Side-chain edits in a minibinder against a Longispora Uma2 family endonuclease

Target, a Uma2 family endonuclease from Longispora (possibly one domain of it): MTTGWTDALAADARDAQTLRRILADPTNPEVYPDSIPHELVNGAIIVTPPAGPTHGSLLVLLGTHLRRQVPRDLWLGIDTWLYLDRQNHPAPDLMLCPRPDSEMKRPAEALLVLEILSPATADRDRGEKRAVYARHAIPSYLIVDPEPLTITELRLDGETYVERQSATAPGIFTTEAPCPLTINLGSLARELAAW

Starting binder, 86 residues: MTKEELIKLAKTLAKAYFILNRELYGDDDYDKPGVVAIQFGPNDDGSFTVKVKVVANSDGFDDFDDDDFDDDDEDSEIYDVVFYPA

Modelled complex:
Amino acid sequence: MTTGWTDALAADARDAQTLRRILADPTNPEVYPDSIPHELVNGAIIVTPPAGPTHGSLLVLLGTHLRRQVPRDLWLGIDTWLYLDRQNHPAPDLMLCPRPDSEMKRPAEALLVLEILSPATADRDRGEKRAVYARHAIPSYLIVDPEPLTITELRLDGETYVERQSATAPGIFTTEAPCPLTINLGSLARELAAW
Amino acid sequence: MTKEELIKLAKTLAKAYFILNRELYGDDDYDKPGVVAIQFGPNDDGSFTVKVKVVANSDGFDDFDDDDFDDDDEDSEIYDVVFYPA
Repeated sequence: MTTGWTDALAADARDAQTLRRILADPTNPEVYPDSIPHELVNGAIIVTPPAGPTHGSLLVLLGTHLRRQVPRDLWLGIDTWLYLDRQNHPAPDLMLCPRPDSEMKRPAEALLVLEILSPATADRDRGEKRAVYARHAIPSYLIVDPEPLTITELRLDGETYVERQSATAPGIFTTEAPCPLTINLGSLARELAAW
Repeated sequence: MTKEELIKLAKTLAKAYFILNRELYGDDDYDKPGVVAIQFGPNDDGSFTVKVKVVANSDGFDDFDDDDFDDDDEDSEIYDVVFYPA
């Protein structure tokens, strides 16, 4: 990737020209399009505080364990906007999507999304975001509760998610979608406690 | 964050999304979008909503009133910006 945003968009001249106009907006886009963490969910702009240390540590540990198992044709995104439609640009804690041709291509679909619950986000992750992800046909949605450390797997069945399993530390979480993945929750809980 | 800081962020985000939506998904007929209404209120779950009304054509100056949300005239959009506390 040579110049970031502008190089990724140059493959579609219309899109590149449009995004350059947005980024050069005289109302000072330098003020905040990239620098304010937020999500767009059903038209609402959602701003949450920075995650606490447990959330961050768990994200790193999950990312590390998953990266080792994910085949190279899938891209693992961390806290990156997923551009589902004009009213929905969530930023899942973790997602697996087809590897983009260019790093500046905006992810618009995912095979798996994962959210780590916090008190500020739990209701939305279990409700509104669950419905948004299902409506956009994301086949797998993992909800991770840090305490007790639990992974719940939601699988798309038609237009809604059905809970396929829930595994709690010290158990083992195993799935085949979108690829074979195994997470030893007992080991993960011990790593998190030693962090 | 103070109320004033939340309102400032909300105005910035709402104007950015107004521009983004016009550039990517709709007509690009706008010039100097401006904030014409702000409403700040707590929610039952401890979060705060800043409701922001943006018009497509201002005179380059944000000039707003708490009660202007009821006008359904001309080229405007309303955004809910929701802030969750730590």

The site centred on an exposed target strand containing I45, I46 and V47. The binder's third strand paired with it through backbone hydrogen bonds from D80, V82 and Y84, while binder Y79, V81 and F83 covered target I45 or V47. Alongside, the binder's first helix laid L9, T12, L13 and Y17 across target V31, I36, H38, L40 and I45, and its Y25 rested on target R86.

Each mutant was built from the working design, the best so far, and compared with it. All structures, and every gain, loss or lack of change described here, were estimated by computation rather than measured.

1. N21D/V55T/S58A improved the modelled interface greatly and became the working design. Binder N21, in the first helix, had only grazed target R86, whereas the negatively charged aspartate formed a salt bridge with it. The binder also shifted, bringing its Y17 into a hydrogen bond and packing contact with target H89, and its L20 against target W5. Binder positions 55, in the second strand, and 58, in a loop, made no lasting target contact before or after. The salt bridge was the likeliest source of the gain, although the edits were not tested separately.

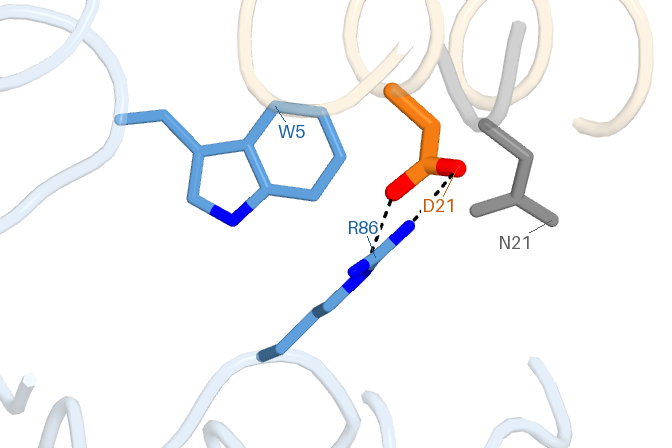
N21D near target W5 and R86, with the old side chain in gray, the new one in orange and target residues in blue. Only one of the repeated predictions is pictured each time, with dashes for its possible hydrogen bonds; the text goes by what most predictions agree on, which may be fewer bonds.

2. With T12R/Y17Q/D21W, the modelled interface deteriorated sharply. Binder Y17 had hydrogen-bonded to target H38 and H89 and lain against both, as well as L40 and I45; glutamine kept only the I45 contact. Tryptophan at binder position 21 leaned on target R86 but could not form the salt bridge, and binder R12 scarcely reached target P29, on which threonine had rested. The binder moved, its L20 meeting target W81 while its L13 and Y84 left target I36 and A120, respectively. Losing the aromatic ring and the charge pair probably both contributed.

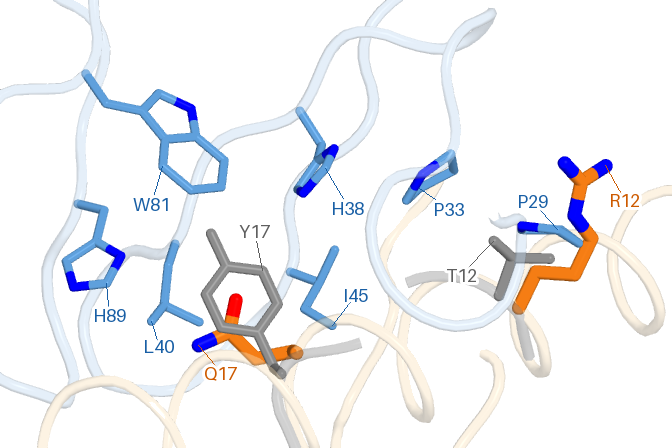
Y17Q and T12R with target P29, H38, L40, I45 and H89.

3. V81A/Y84E caused a large deterioration, and no binding arrangement could be predicted with confidence. Both edits lay in the pairing strand. Binder V81 had covered target I45, while binder Y84 had lain against target I46, T48, A120 and T121 and hydrogen-bonded to R124. Alanine offers less nonpolar surface than valine, and glutamate puts a charge in place of a broad ring, so either edit could have been responsible.

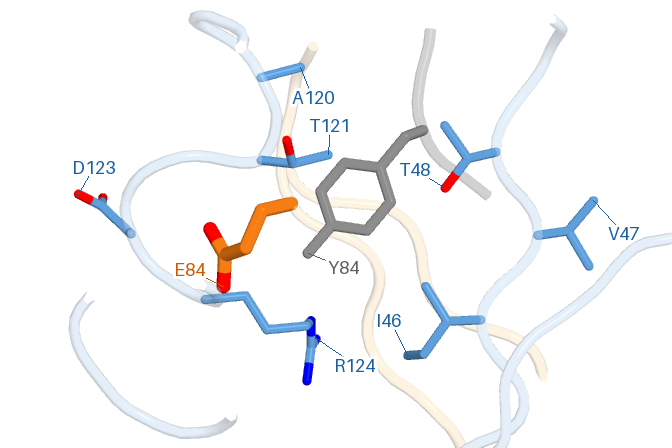
Y84E laid onto the working design's pose, near target I46, T48, A120, T121 and R124.

4. V81T/Y84F also made the modelled interface much worse, leaving the binder without a reliable placement. Both edits largely preserved shape. However, threonine introduced a polar hydroxyl where binder V81 had met the nonpolar target I45, and phenylalanine removed the hydroxyl of binder Y84, the probable partner of target R124. Their effects could not be separated.

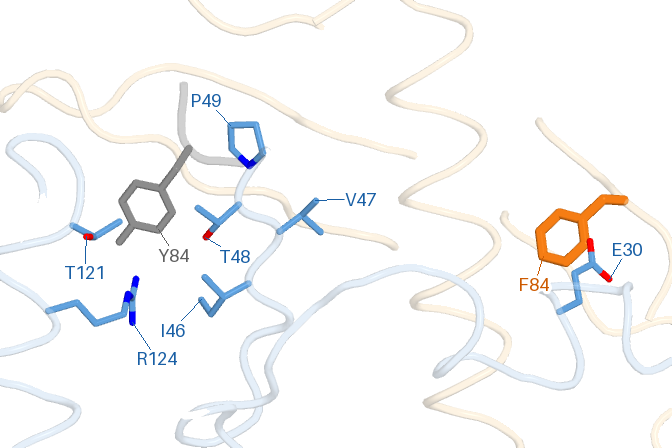
Y84F laid onto the working design's pose, near target I46, T48, T121 and R124.

5. A16L/L20M/V81A led to a marked deterioration, with no dependable model of the complex. In the helix, binder A16 had sat against target P33, where leucine may have been too bulky, and binder L20 had touched target W5. The strand edit again shortened the side chain facing target I45, a possible cause shared with mutant 3.

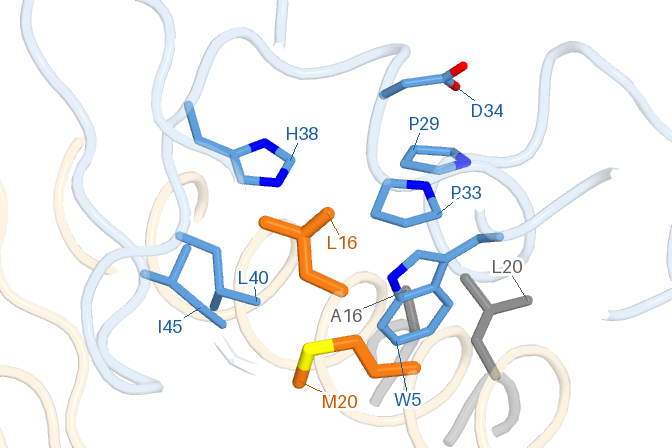
A16L and L20M laid onto the working design's pose, near target W5, P33 and H38.

6. Under L13I/D21R the modelled interface deteriorated severely, and the binder's position became uncertain. Binder L13 had fitted among target I36, H38 and I45; isoleucine branches closer to the backbone and may have filled that space less well. Arginine at binder position 21 replaced the partner of target R86 with a like charge, making repulsion a plausible explanation, though not an isolated one.

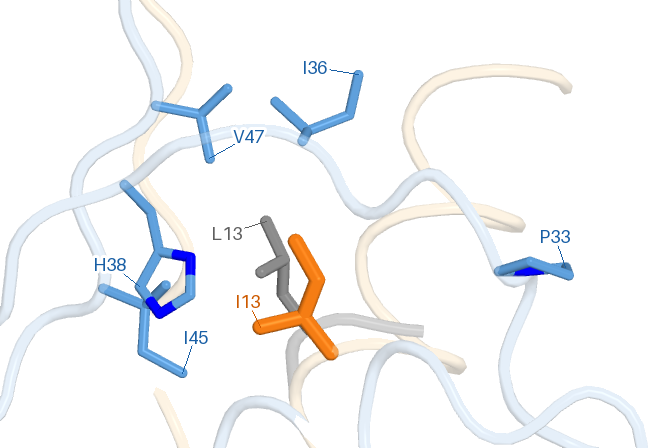
L13I with target I36, H38, I45 and V47.

7. Y17F/L20M produced a steep deterioration in the modelled interface. In a shifted pose, binder F17 still lay against target L40, I45 and H89 and also reached P33, but it lost contact with H38 and could not hydrogen-bond to either histidine. Binder M20 met target P33 instead of W5. The result suggested that the tyrosine's hydroxyl mattered as well as its ring, although methionine, also present in mutant 5, may have shared the blame.

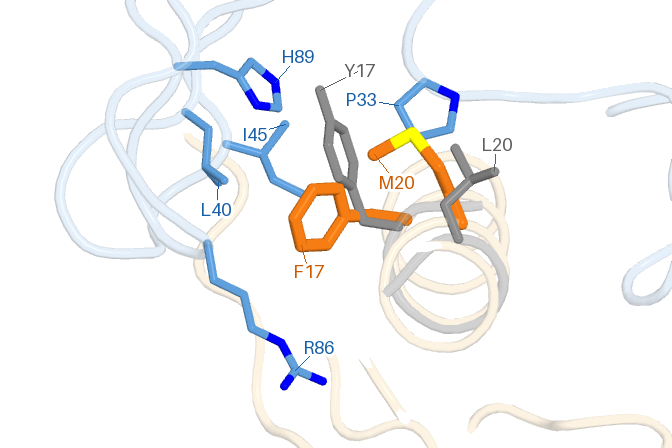
Y17F and L20M, with the old binder laid onto the new pose, near target P33, L40, I45 and H89.

8. For L13N/Y17H/V82I, the deterioration was large and no credible pose emerged. Asparagine placed a polar amide where binder L13 had occupied a mostly nonpolar patch. Histidine, shorter than binder Y17, may have been unable to span target H38 and H89. Isoleucine added bulk at binder V82, which had touched target I46 and made backbone hydrogen bonds to I45 and V47. No single edit could be singled out.

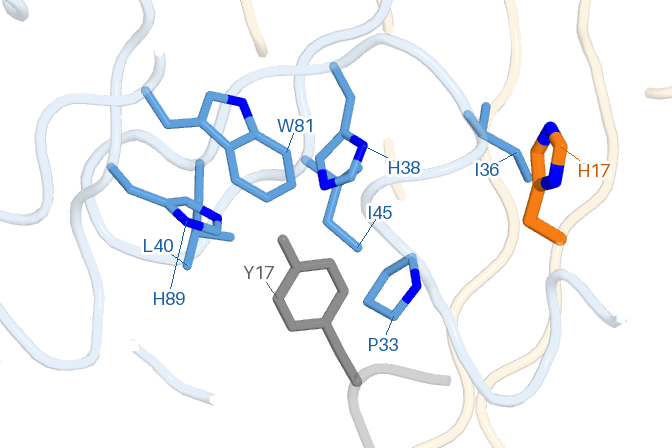
Y17H laid onto the working design's pose, near target H38, L40, I45 and H89.

9. D45S/D80F/F83M left the modelled interface far poorer, with the binding mode unresolved. Binder D45, in a loop, had only brushed target A120. Binder D80 had bonded to target I45 through its backbone, which phenylalanine could in principle also do. Binder F83 had covered target V47, and a flexible methionine may have substituted poorly for its ring. Beyond that, the contacts did not explain the loss.

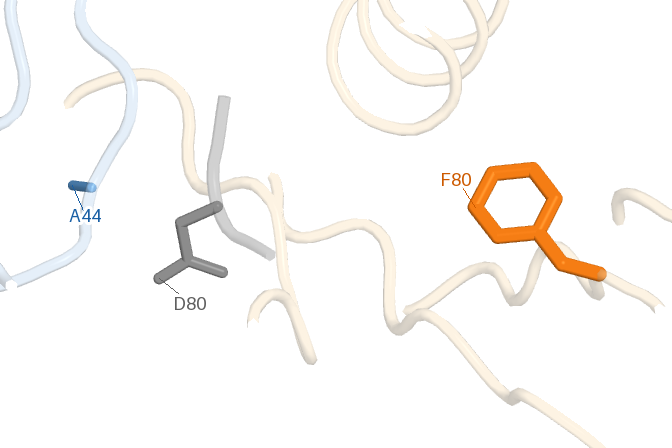
D80F laid onto the working design's pose, beside target A44.

10. L20V/Y84R left the modelled interface essentially unchanged and was not carried forward. Binder R84 kept the backbone hydrogen bond to target V47 and the packing against I46 and T48. It gave up the tyrosine's contacts with target A120, T121 and R124 but formed a salt bridge with D125. Binder V20 met target T18, L19 and I22 instead of W5. Elsewhere, binder E23 paired with target R21, and binder A86 left target P49. These gains and losses apparently balanced.

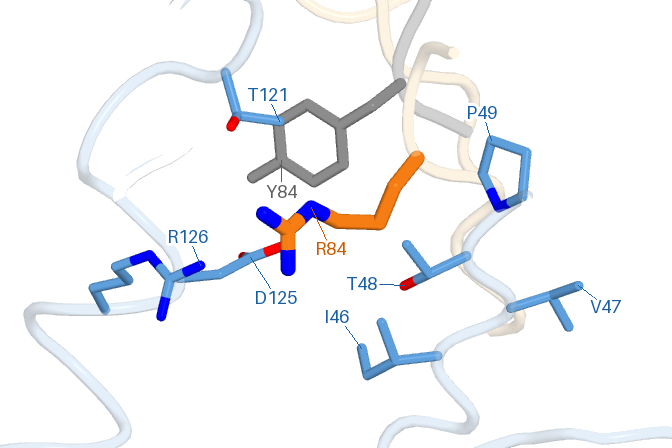
Y84R with target I46, V47, T48 and D125.

11. After D45A/Y79L/P85A, the modelled interface deteriorated heavily and the binder could not be placed reliably. Binder Y79 had lain against target I45, which the smaller leucine may have covered less well. The binder loop residues D45 and P85 had been only marginally in contact, both with target A120 and the proline also with P49. They may have helped shape the binder itself, but the contacts gave no evidence on this.

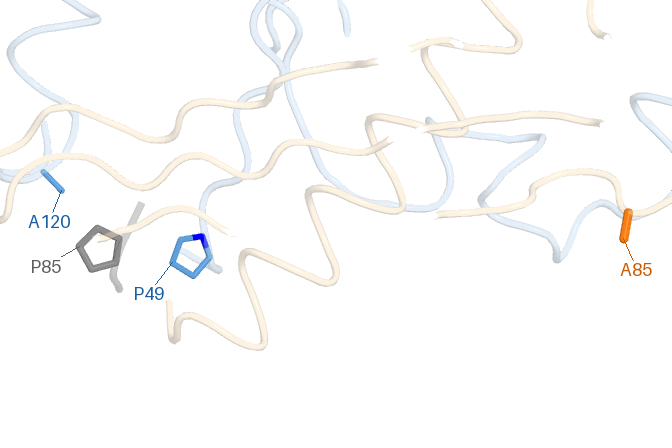
P85A laid onto the working design's pose, near target P49 and A120.

12. L13M/Y84Q had no appreciable effect on the modelled interface, so the working design was retained. Binder M13 preserved leucine's contacts with target I36, H38 and I45 and extended to V47. Binder Q84 kept the backbone pairing with target V47, lay against I46, V47 and T48, and hydrogen-bonded to the A120 backbone instead of R124. Together with mutant 10, this indicated that position 84 needed neither an aromatic ring nor the R124 bond when other contacts were available.

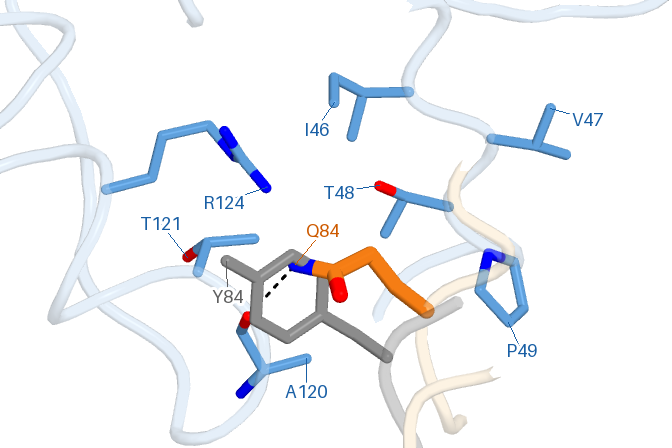
Y84Q with target I46, V47, T48, A120 and R124.

13. V81F/Y84R brought a large deterioration and no trustworthy pose. Arginine at binder position 84 had been tolerated in mutant 10, albeit alongside L20V, so suspicion fell on V81F. A phenyl ring may have crowded the space that valine occupied against target I45. Smaller, more polar and larger replacements for binder V81 had now all accompanied large losses, though always with other edits.

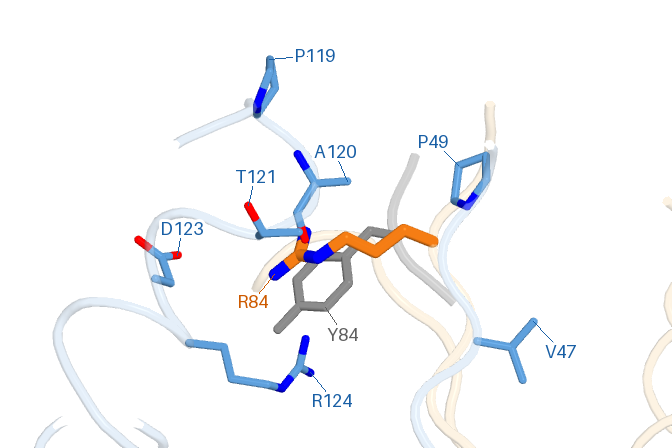
Y84R with target V47, P49, A120, T121 and R124.

14. The modelled interface deteriorated substantially with A14E/D28Y, and the complex could not be predicted with any assurance. Binder D28, in a loop, had formed a salt bridge with target R14, which neutral tyrosine could not maintain. Binder A14, in the helix, had lain just within reach of target I45, so glutamate may have brought bulk and charge too near a nonpolar surface. Either change could account for the result.

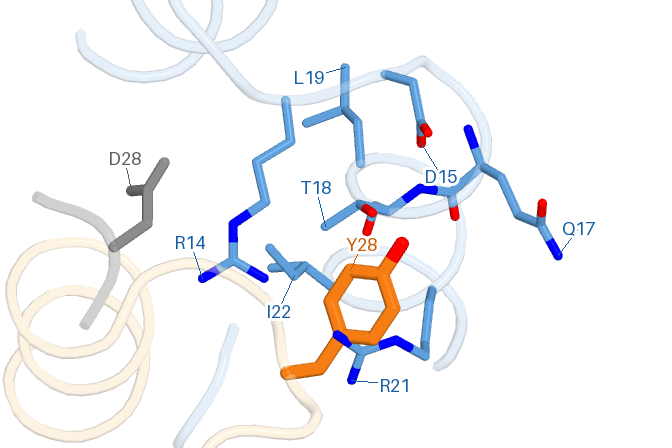
D28Y laid onto the working design's pose, near target R14, T18 and R21.

15. Y25D/F48N improved the modelled interface and became the working design. Binder Y25, in the helix, had simply rested on target R86, whereas aspartate formed a salt bridge with it, joining binder D21 one turn away. Binder L24 also came against target R86, and binder T12 against target I36. Binder position 48, in the second strand, had no persistent target contact as either residue. The added charge pairing was the probable cause, although an indirect effect of F48N could not be excluded.

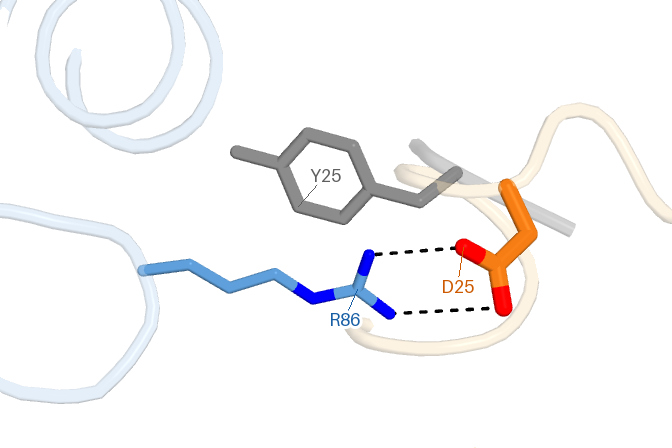
Y25D, with the old binder laid onto the new pose, beside target R86.

Mutant 15 was the best design overall. It carried N21D/Y25D/F48N/V55T/S58A, and its interface was confidently predicted and greatly improved over the start.

Final binder: MTKEELIKLAKTLAKAYFILDRELDGDDDYDKPGVVAIQFGPNDDGSNTVKVKVTANADGFDDFDDDDFDDDDEDSEIYDVVFYPA

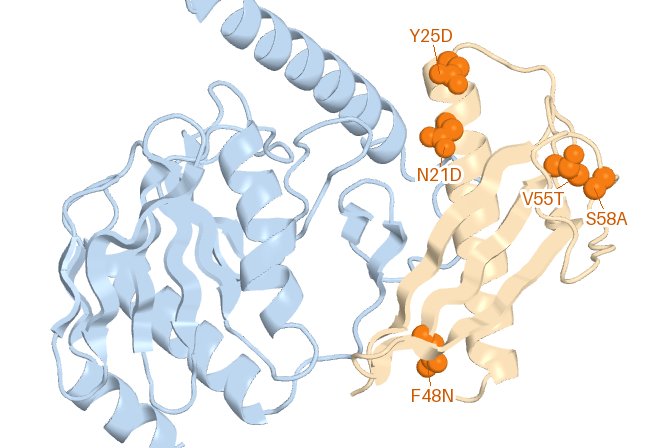
The whole final complex, with the target in pale blue, the binder in pale orange and side chains differing from the start as orange spheres.

Although edits were always tested in combination, the predictions favored a consistent pattern. Binder D80, V82 and Y84 paired through their backbones with target I45 and V47, while binder Y79, V81 and F83 supplied nonpolar cover, with a compact valine apparently best suited to position 81. The binder helix was best served by leucine or methionine at position 13 against target I36, H38 and I45, a small residue at 16 against target P33, and tyrosine at 17, whose ring and hydroxyl engaged target H38 and H89. Both improvements placed an aspartate, at binder position 21 or 25, against target R86. Binder position 84 was more permissive, accepting arginine or glutamine in combinations that gave no net gain.

The predictions argued against replacing binder Y17 or V81, putting a polar or β-branched residue at binder position 13, or giving up binder D21, particularly for a positive charge facing target R86. More tentatively, they favored leaving binder D28 and D45 in place and avoiding methionine at binder position 20.